Researcher: A glutamate juts from a helix of this target, just past a loop methionine. The protein is SprT-like, from an uncultured Caudovirales phage, and the binder is a nanobody.

Target sequence: MEVPTQASPPRDRQRQSSPFMKIPTQFQLAGSTWTVTQIQDYNLLGSCNRDTRQILLKKNVMQEVKEQTFYHELVHAIYYMLGRDEHDEKEVDVIATFLHHFLQTAKY

Starting nanobody: QVQLQESGGGLVQAGGSLRLSCAASGNIDSSYVVGWYRQAPGKEREFVAGISSRGTSYADSVKGRFTISRDNAKNTVYLQMNSLKPEDTAVYYCAAFRFSSRTFYWGQGTQVTVSS

Co-folded model of the target and the binder:
């Protein structure tokens, strides 16, 4: 869920926005190492390879698209680690969206 | 379905400024991210700047020189380009990305030429 953006508001009011998140270069799932590589000329938005434990992301896209894609591929990685080889893309998208939103809004 | 129309391109001397506009002819709500991409002759299309309710982002090559903004009332996104360099010469495309379908909708492009 996103807050509407005002393009030409009065200058005395600051717009609130969610911070962009860093995309990791590696992480662990149940003791297994996964790598994340951003590819300059990649022909897909992203991919998740079970056998190599690699997530690849297209580098030349908006940061928010890249973040959404990373969480989409992360959900695929989690399903692979659960032993599931068939994934429903709509379910993956919904989970990734909720995870992304949670991480952006959680306060510590 | 979203249709996008760019305007504001042209010829400008190095160091000059241009403002590009991207008018959308469909409902652009929070399920979309809008941005600018560019393609120079013989090169791949590259990201320039993007805007959503979460904020703005910029390619490293344009940070500090280009500013993206949005006017929700006019359903229009702008790219203010300052301190232009010959390397900025390209066709500039407006794009909207819909999260629910992971689909890009592209405008027709507008030529920006920066002379030295």
């Amino acid at each position: 869920m996103e807050v509407p953006t005002q393009a030409s508001p009065p200058r005395d009011r600051q717009r609130q926005s969610s911070p962009f998140m860093k995309i990791p270069t590696q992480f662990q799932l149940a003791g297994s190492t996964w790598t994340v590589t951003q590819i300059q000329d990649y022909n897909l938005l992203g991919s998740c390879n079970r056998d190599t434990r690699q997530i690849l992301l297209k580098k030349n896209v908006m940061q928010e698209v890249k973040e959404q894609t990373f969480y989409h591929e992360l959900v695929h990685a989690i399903y692979y680690m659960l032993g599931r080889d068939e994934h429903d893309e709509k379910e993956v998208d919904v989970i990734a969206t909720f995870l992304h939103h949670f991480l952006q809004t959680a306060k510590y | 379905q979203v249709q996008l129309q760019e305007s504001g391109g042209g010829l400008v001397q190095a160091g000059g400024s241009l403002r590009l506009s991207c008018a959308a002819s469909g409902n652009i709500d929070s399920s979309y991210v809008v941005g600018w991409y560019r393609q120079a002759p013989g090169k791949e299309r590259e990201f320039v700047a993007g805007i959503s309710s979460r904020g703005t982002s910029y390619a490293d090559s344009v940070k500090g020189r280009f500013t993206i903004s949005r006017d929700n009332a006019k359903n229009t996104v702008y790219l203010q380009m300052n301190s232009l360099k010959p390397e900025d010469t390209a066709v500039y495309y407006c794009a909207a990305f819909r999260f629910s379908s992971r689909t890009f909708y592209w405008g027709q492009g507008t030529q920006v030429t920066v002379s030295s």

How do they meet?

Modeller: All structures and effects here are predictions, with no binding measurements behind them. Numbering runs sequentially along each chain, without an antibody scheme. That glutamate, target E64, meets binder V33, S52, R54 and F99. The methionine, target M62, lies against binder V33, Y37 and F47.

Researcher: What does V33H/F99W, in the binder's CDR1 and CDR3, do?

Modeller: It comes out behind in the prediction. V33 touched target M62 and E64, and F99 touched E64 and Q68, but the variant has no reliable placement. Both side chains grow, so crowding at either site is plausible.

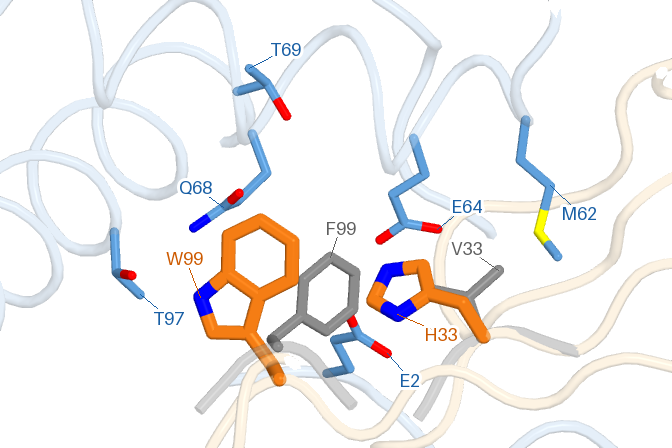
V33H/F99W on the earlier pose near target M62, E64 and Q68, with old side chains gray, new ones orange and target residues blue. Dashes in these pictures mark polar contacts in a single prediction; a bond that most other predictions lack is treated as absent in the text.

Researcher: And F99L alone?

Modeller: This design is expected to be a stronger binder and becomes the baseline. Leucine keeps the contacts with target E64 and Q68 and adds a backbone hydrogen bond to Q68, while binder R102 gains a salt bridge to target D93. A smaller side chain may let CDR3 settle better.

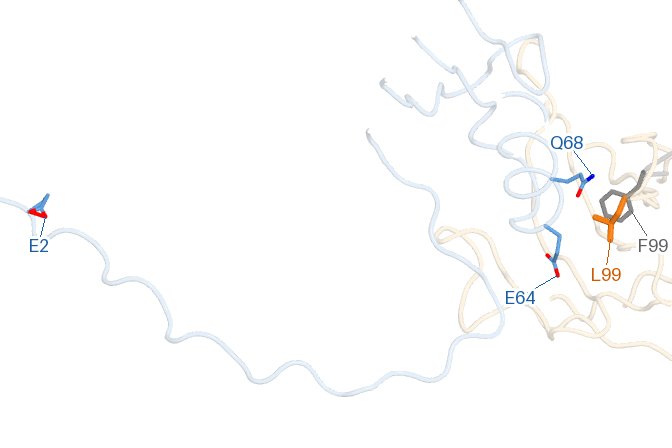
F99L beside target E64 and Q68.

Researcher: What about V34L/G50V, in CDR1 and CDR2?

Modeller: It is far less likely to bind, by the model. Both original residues only grazed target M62, and no dependable pose emerges. Glycine may leave space that valine fills, though the two effects aren't separated.

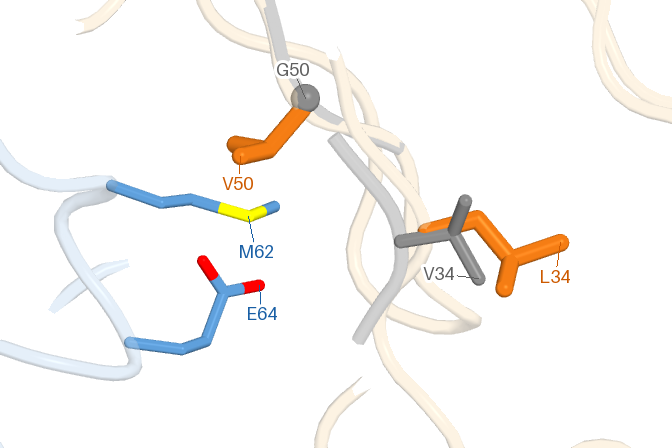
V34L/G50V on the earlier pose, with target M62 and E64.

Researcher: How does S57D/S101T, in CDR2 and CDR3, fare?

Modeller: It comes out ahead in the prediction, and both substitutions carry forward. S57 touched only target F20. In a shifted pose, aspartate also reaches M62 and hydrogen-bonds to the backbone of Q63, a natural role for a carboxylate. Position 101 skims target D93 either way. The contacts point toward D57, without isolating it.

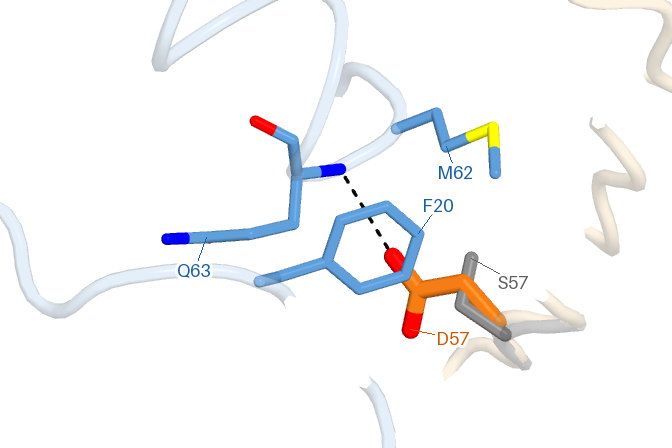
S57D with target F20, M62 and Q63, the old binder laid onto the new pose.

Researcher: Suppose two arginines change, with R54F/R102V?

Modeller: That is expected to be a much weaker binder, with no trustworthy pose. In CDR2, R54 lay against target P19, F20 and E64 and hydrogen-bonded to Q104. In CDR3, R102 hydrogen-bonded to target H72 and paired with D93. Hydrophobic replacements supply neither those bonds nor positive charge for this acidic surface.

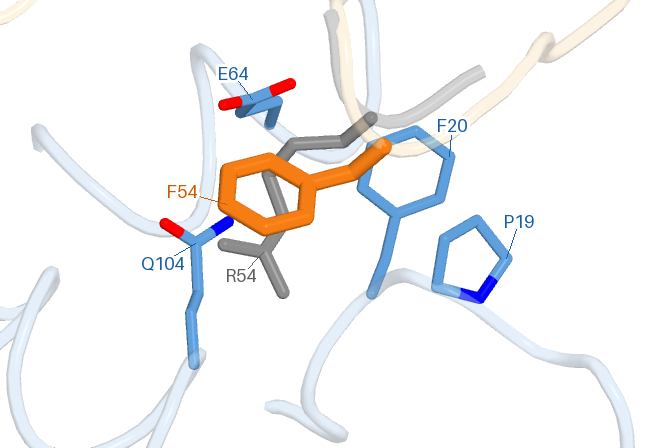
R54F near target P19, F20, E64 and Q104.

Researcher: What if L99F/T101S restores the original CDR3?

Modeller: The design falls behind in the prediction. The pose moves, yet F99 keeps the backbone bond to target Q68 and touches E64, while S101 still skims D93. The contacts don't explain the decline, although it agrees with the earlier preference for leucine.

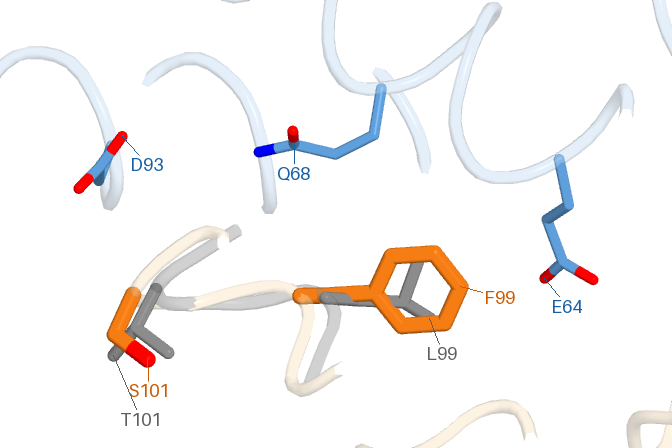
L99F/T101S with target E64, Q68 and D93.

Researcher: And S52Y, in CDR2?

Modeller: By the model, binding becomes far less likely. Serine hydrogen-bonded to target E64, and with tyrosine no convincing complex forms. Tyrosine also has a hydroxyl, but on a bulky ring that probably cannot fit where serine does.

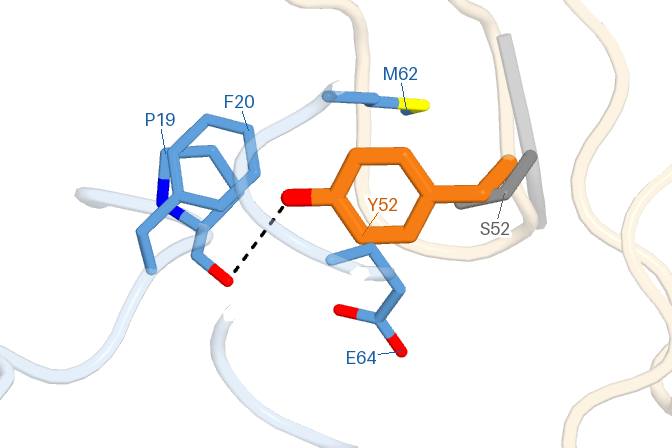
S52Y among target P19, F20, M62 and E64.

Researcher: What happens with D57S/F104Y, the latter in CDR3?

Modeller: It comes out far behind in the prediction. Serine loses the bond to target Q63 and the contact with F20. Binder F104 rested on target L45 and V65, whereas tyrosine keeps only L45. As the pose shifts, L99 gains contact with target E64, but R102 loses its salt bridge to D93. Either substitution could be responsible.

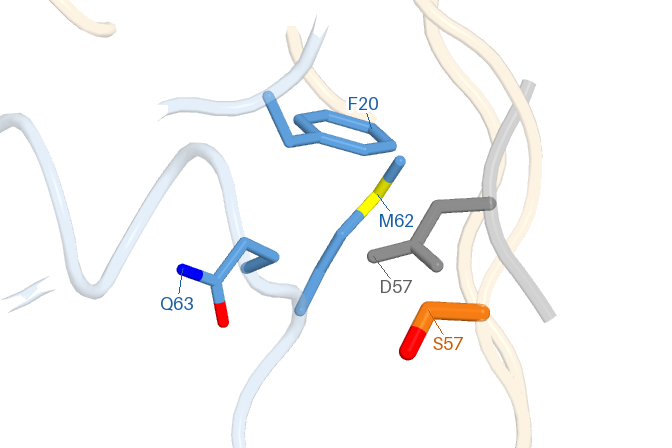
D57S beside target F20, M62 and Q63.

Researcher: How about I51M/R54H, both in CDR2?

Modeller: A weaker binder is expected. Position 51 only brushes target M62, before and after. In an altered pose, histidine hydrogen-bonds to target E64 and touches Q104, but loses arginine's contacts with P19 and F20 and its bond to Q104. Shorter reach may contribute.

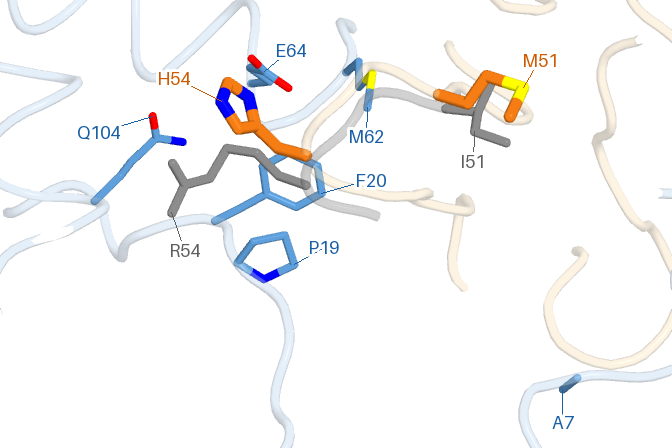
I51M/R54H with target P19, F20, M62, E64 and Q104.

Researcher: What of G50Y/F97L, in CDR2 and CDR3?

Modeller: This design is much less likely to bind, by the model, and lacks a settled pose. Tyrosine adds bulk where glycine grazed target M62, and leucine replaces the ring that covered target L45 and V65. Crowding, poorer packing or both could explain it.

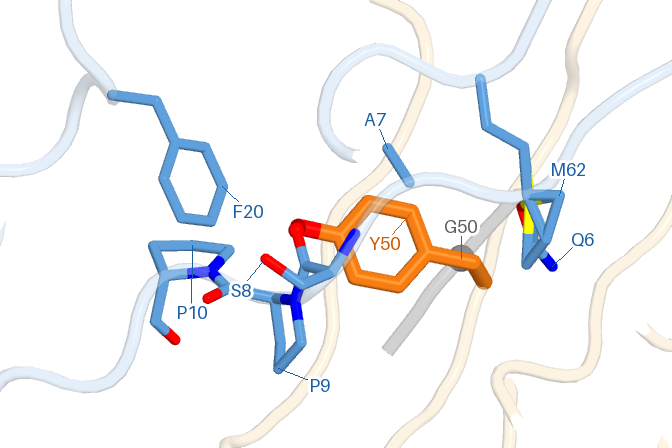
G50Y near target F20, M62 and the stretch from Q6 to P10.

Researcher: And V33N/V34L, within CDR1?

Modeller: The prediction puts it ahead, making it the baseline. Asparagine keeps valine's contact with target M62 and adds a hydrogen bond to E64, as an amide beside a carboxylate can. The pose adjusts: binder Y37 bonds to the target's M62 backbone, F47 makes a backbone-to-backbone bond with N60, and L99 touches E64. L34 makes no lasting contact, so its share is unclear, but its presence here casts suspicion on G50V in the earlier pair.

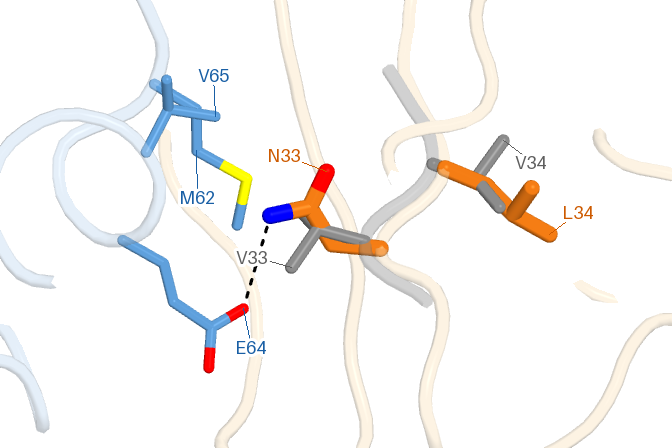
V33N/V34L with target M62, E64 and V65.

Researcher: What does I51A/F97N do?

Modeller: It is expected to bind much more weakly, and its placement is uncertain. I51 hardly met target M62, though it may support the binder's fold. Asparagine puts a small polar group where F97 covered hydrophobic target L45 and V65, which seems the likelier cause.

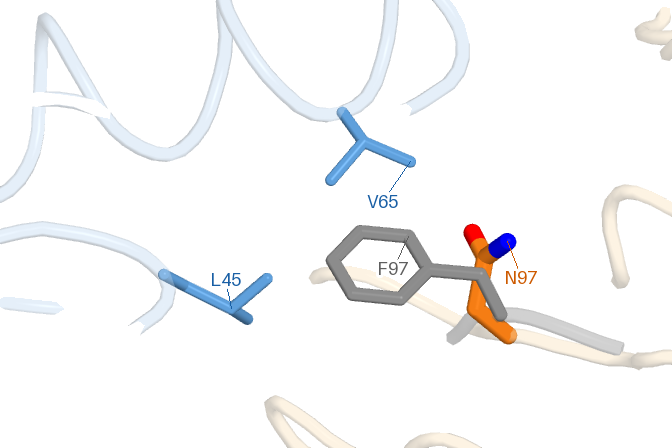
F97N on the earlier pose, beside target L45 and V65.

Researcher: And S31N, in CDR1?

Modeller: It is more likely to bind, by the model, and joins the baseline. Neither serine nor asparagine holds a steady target contact, so the interface offers no explanation.

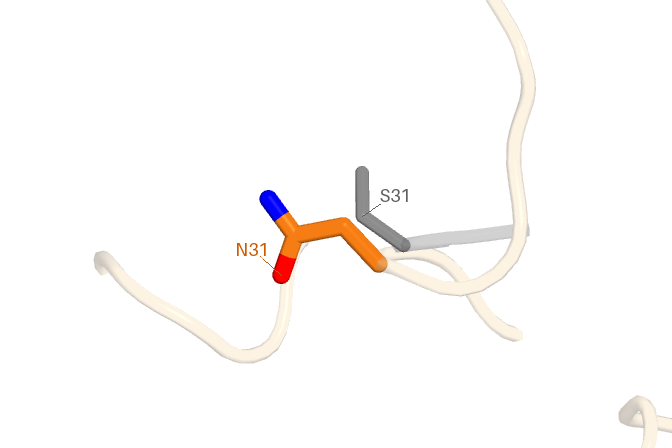
S31N, with no target residue close enough to draw.

Researcher: What about F97D by itself?

Modeller: It lands far behind in the prediction, without a credible pose. Aspartate removes the ring from target L45 and V65 and brings a charge that is costly to bury. With the leucine and asparagine designs, this suggests the patch needs a large hydrophobic partner.

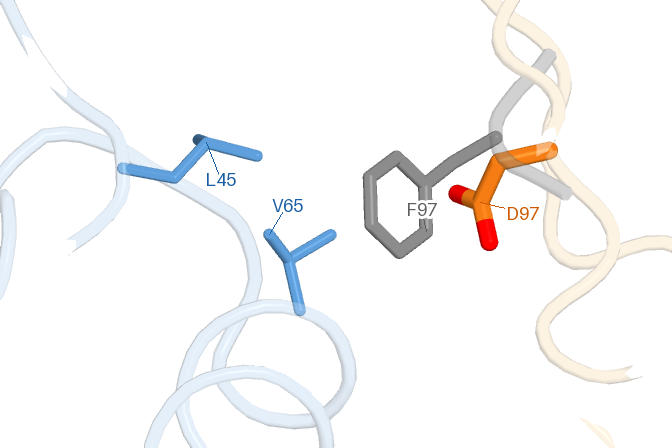
F97D on the earlier pose, beside target L45 and V65.

Researcher: How does D57N compare?

Modeller: It is expected to be a far weaker binder. Asparagine loses target F20, M62 and the Q63 backbone bond, touching D12 instead. The pose shifts, costing binder N33 its bond to E64, Y37 its contact with V61 and F47 its bond to N60. Since the shapes are so similar, the carboxylate itself seems important.

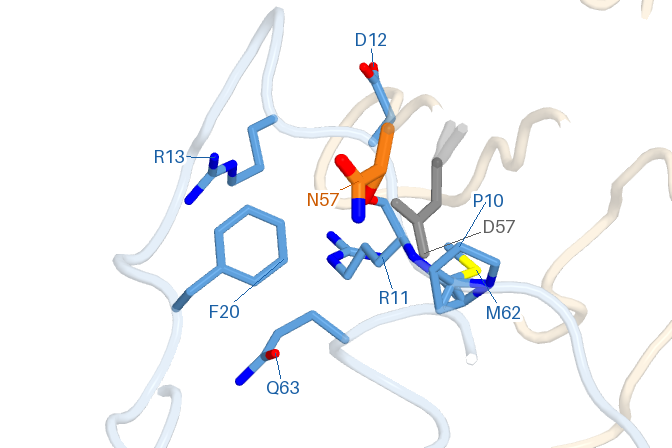
D57N with target D12, F20, M62 and Q63.

Researcher: And G55F/D57E, in CDR2?

Modeller: The model makes it much less likely to bind. Glutamate keeps the target Q63 bond and M62 contact but loses F20. Glycine only skirted target P19, F20 and M62, while phenylalanine presses on S18, F20 and E64. In the shifted pose, binder R54 loses its hold on P19 and F20, F47 loses its N60 bond, and binder E44 nears the like-charged target D41. Added bulk or extra length may be displacing the loop.

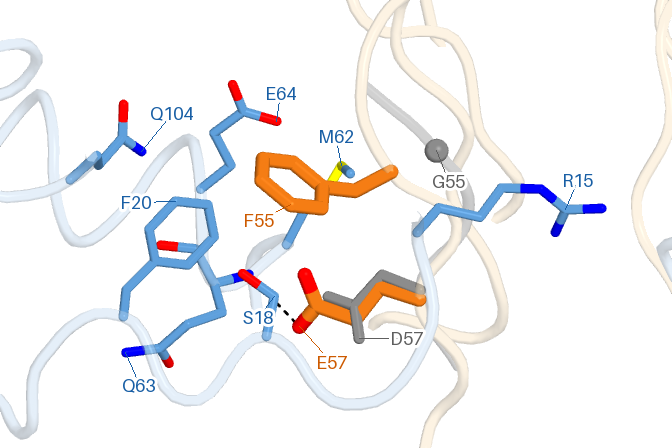
G55F/D57E with target S18, F20, M62, Q63 and E64, the old binder laid onto the new pose.

Researcher: What does R54S do?

Modeller: It trails far behind in the prediction. Arginine formed salt bridges with target E64 and E67, touched F20, and hydrogen-bonded to H100, Q104 and the P19 backbone. Serine retains only hydrogen bonds to E64 and Q104. Length and charge together appear to link the target's loop and helices.

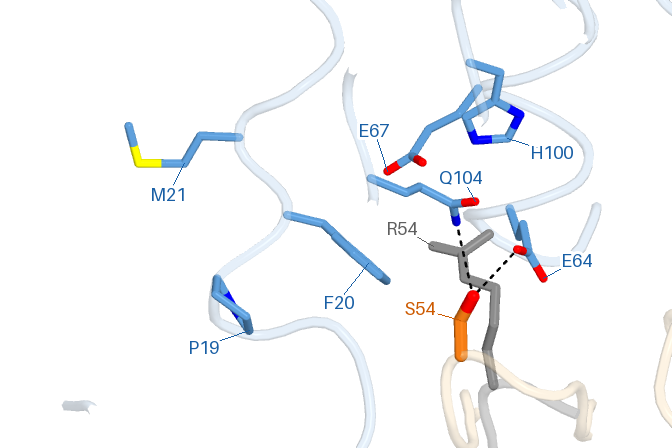
R54S with target P19, F20, E64, E67, H100 and Q104.

Researcher: Which design is best overall?

Modeller: The one carrying S31N/V33N/V34L/S57D/F99L/S101T. It is expected to be a much stronger binder than the start, and its interface is predicted with confidence.

Final sequence: QVQLQESGGGLVQAGGSLRLSCAASGNIDSNYNLGWYRQAPGKEREFVAGISSRGTDYADSVKGRFTISRDNAKNTVYLQMNSLKPEDTAVYYCAAFRLSTRTFYWGQGTQVTVSS

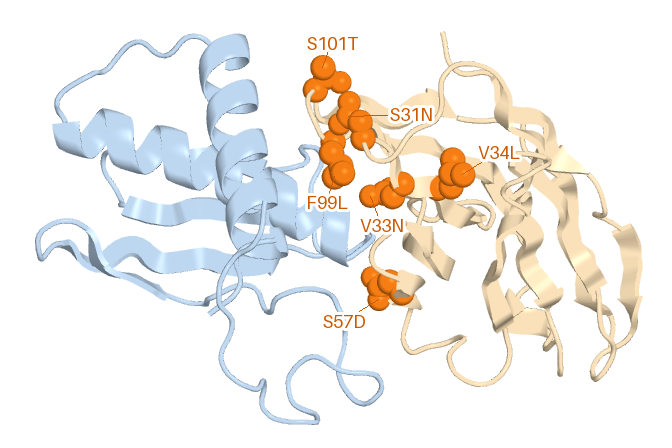
The final complex, with the target pale blue, the binder pale orange and side chains that differ from the start as orange spheres.

Researcher: What does this target want from a binder?

Modeller: The predictions favor hydrogen-bond donors around target E64: binder N33, a small S52 and a long, positive R54. They favor aspartate at binder 57 for the Q63 backbone, and phenylalanines at 97 and 104 over target L45 and V65. Framework Y37 and F47 hold the target loop from N60 to M62, L99 lies against Q68, and R102 pairs with target E89 and D93.

They argue against bulk at binder 52, a short side chain at 54, neutralizing D57 and putting charge at 97. Enlarging G50 or G55, or replacing R102 or F104, also looks unfavorable, though that evidence comes only from paired substitutions.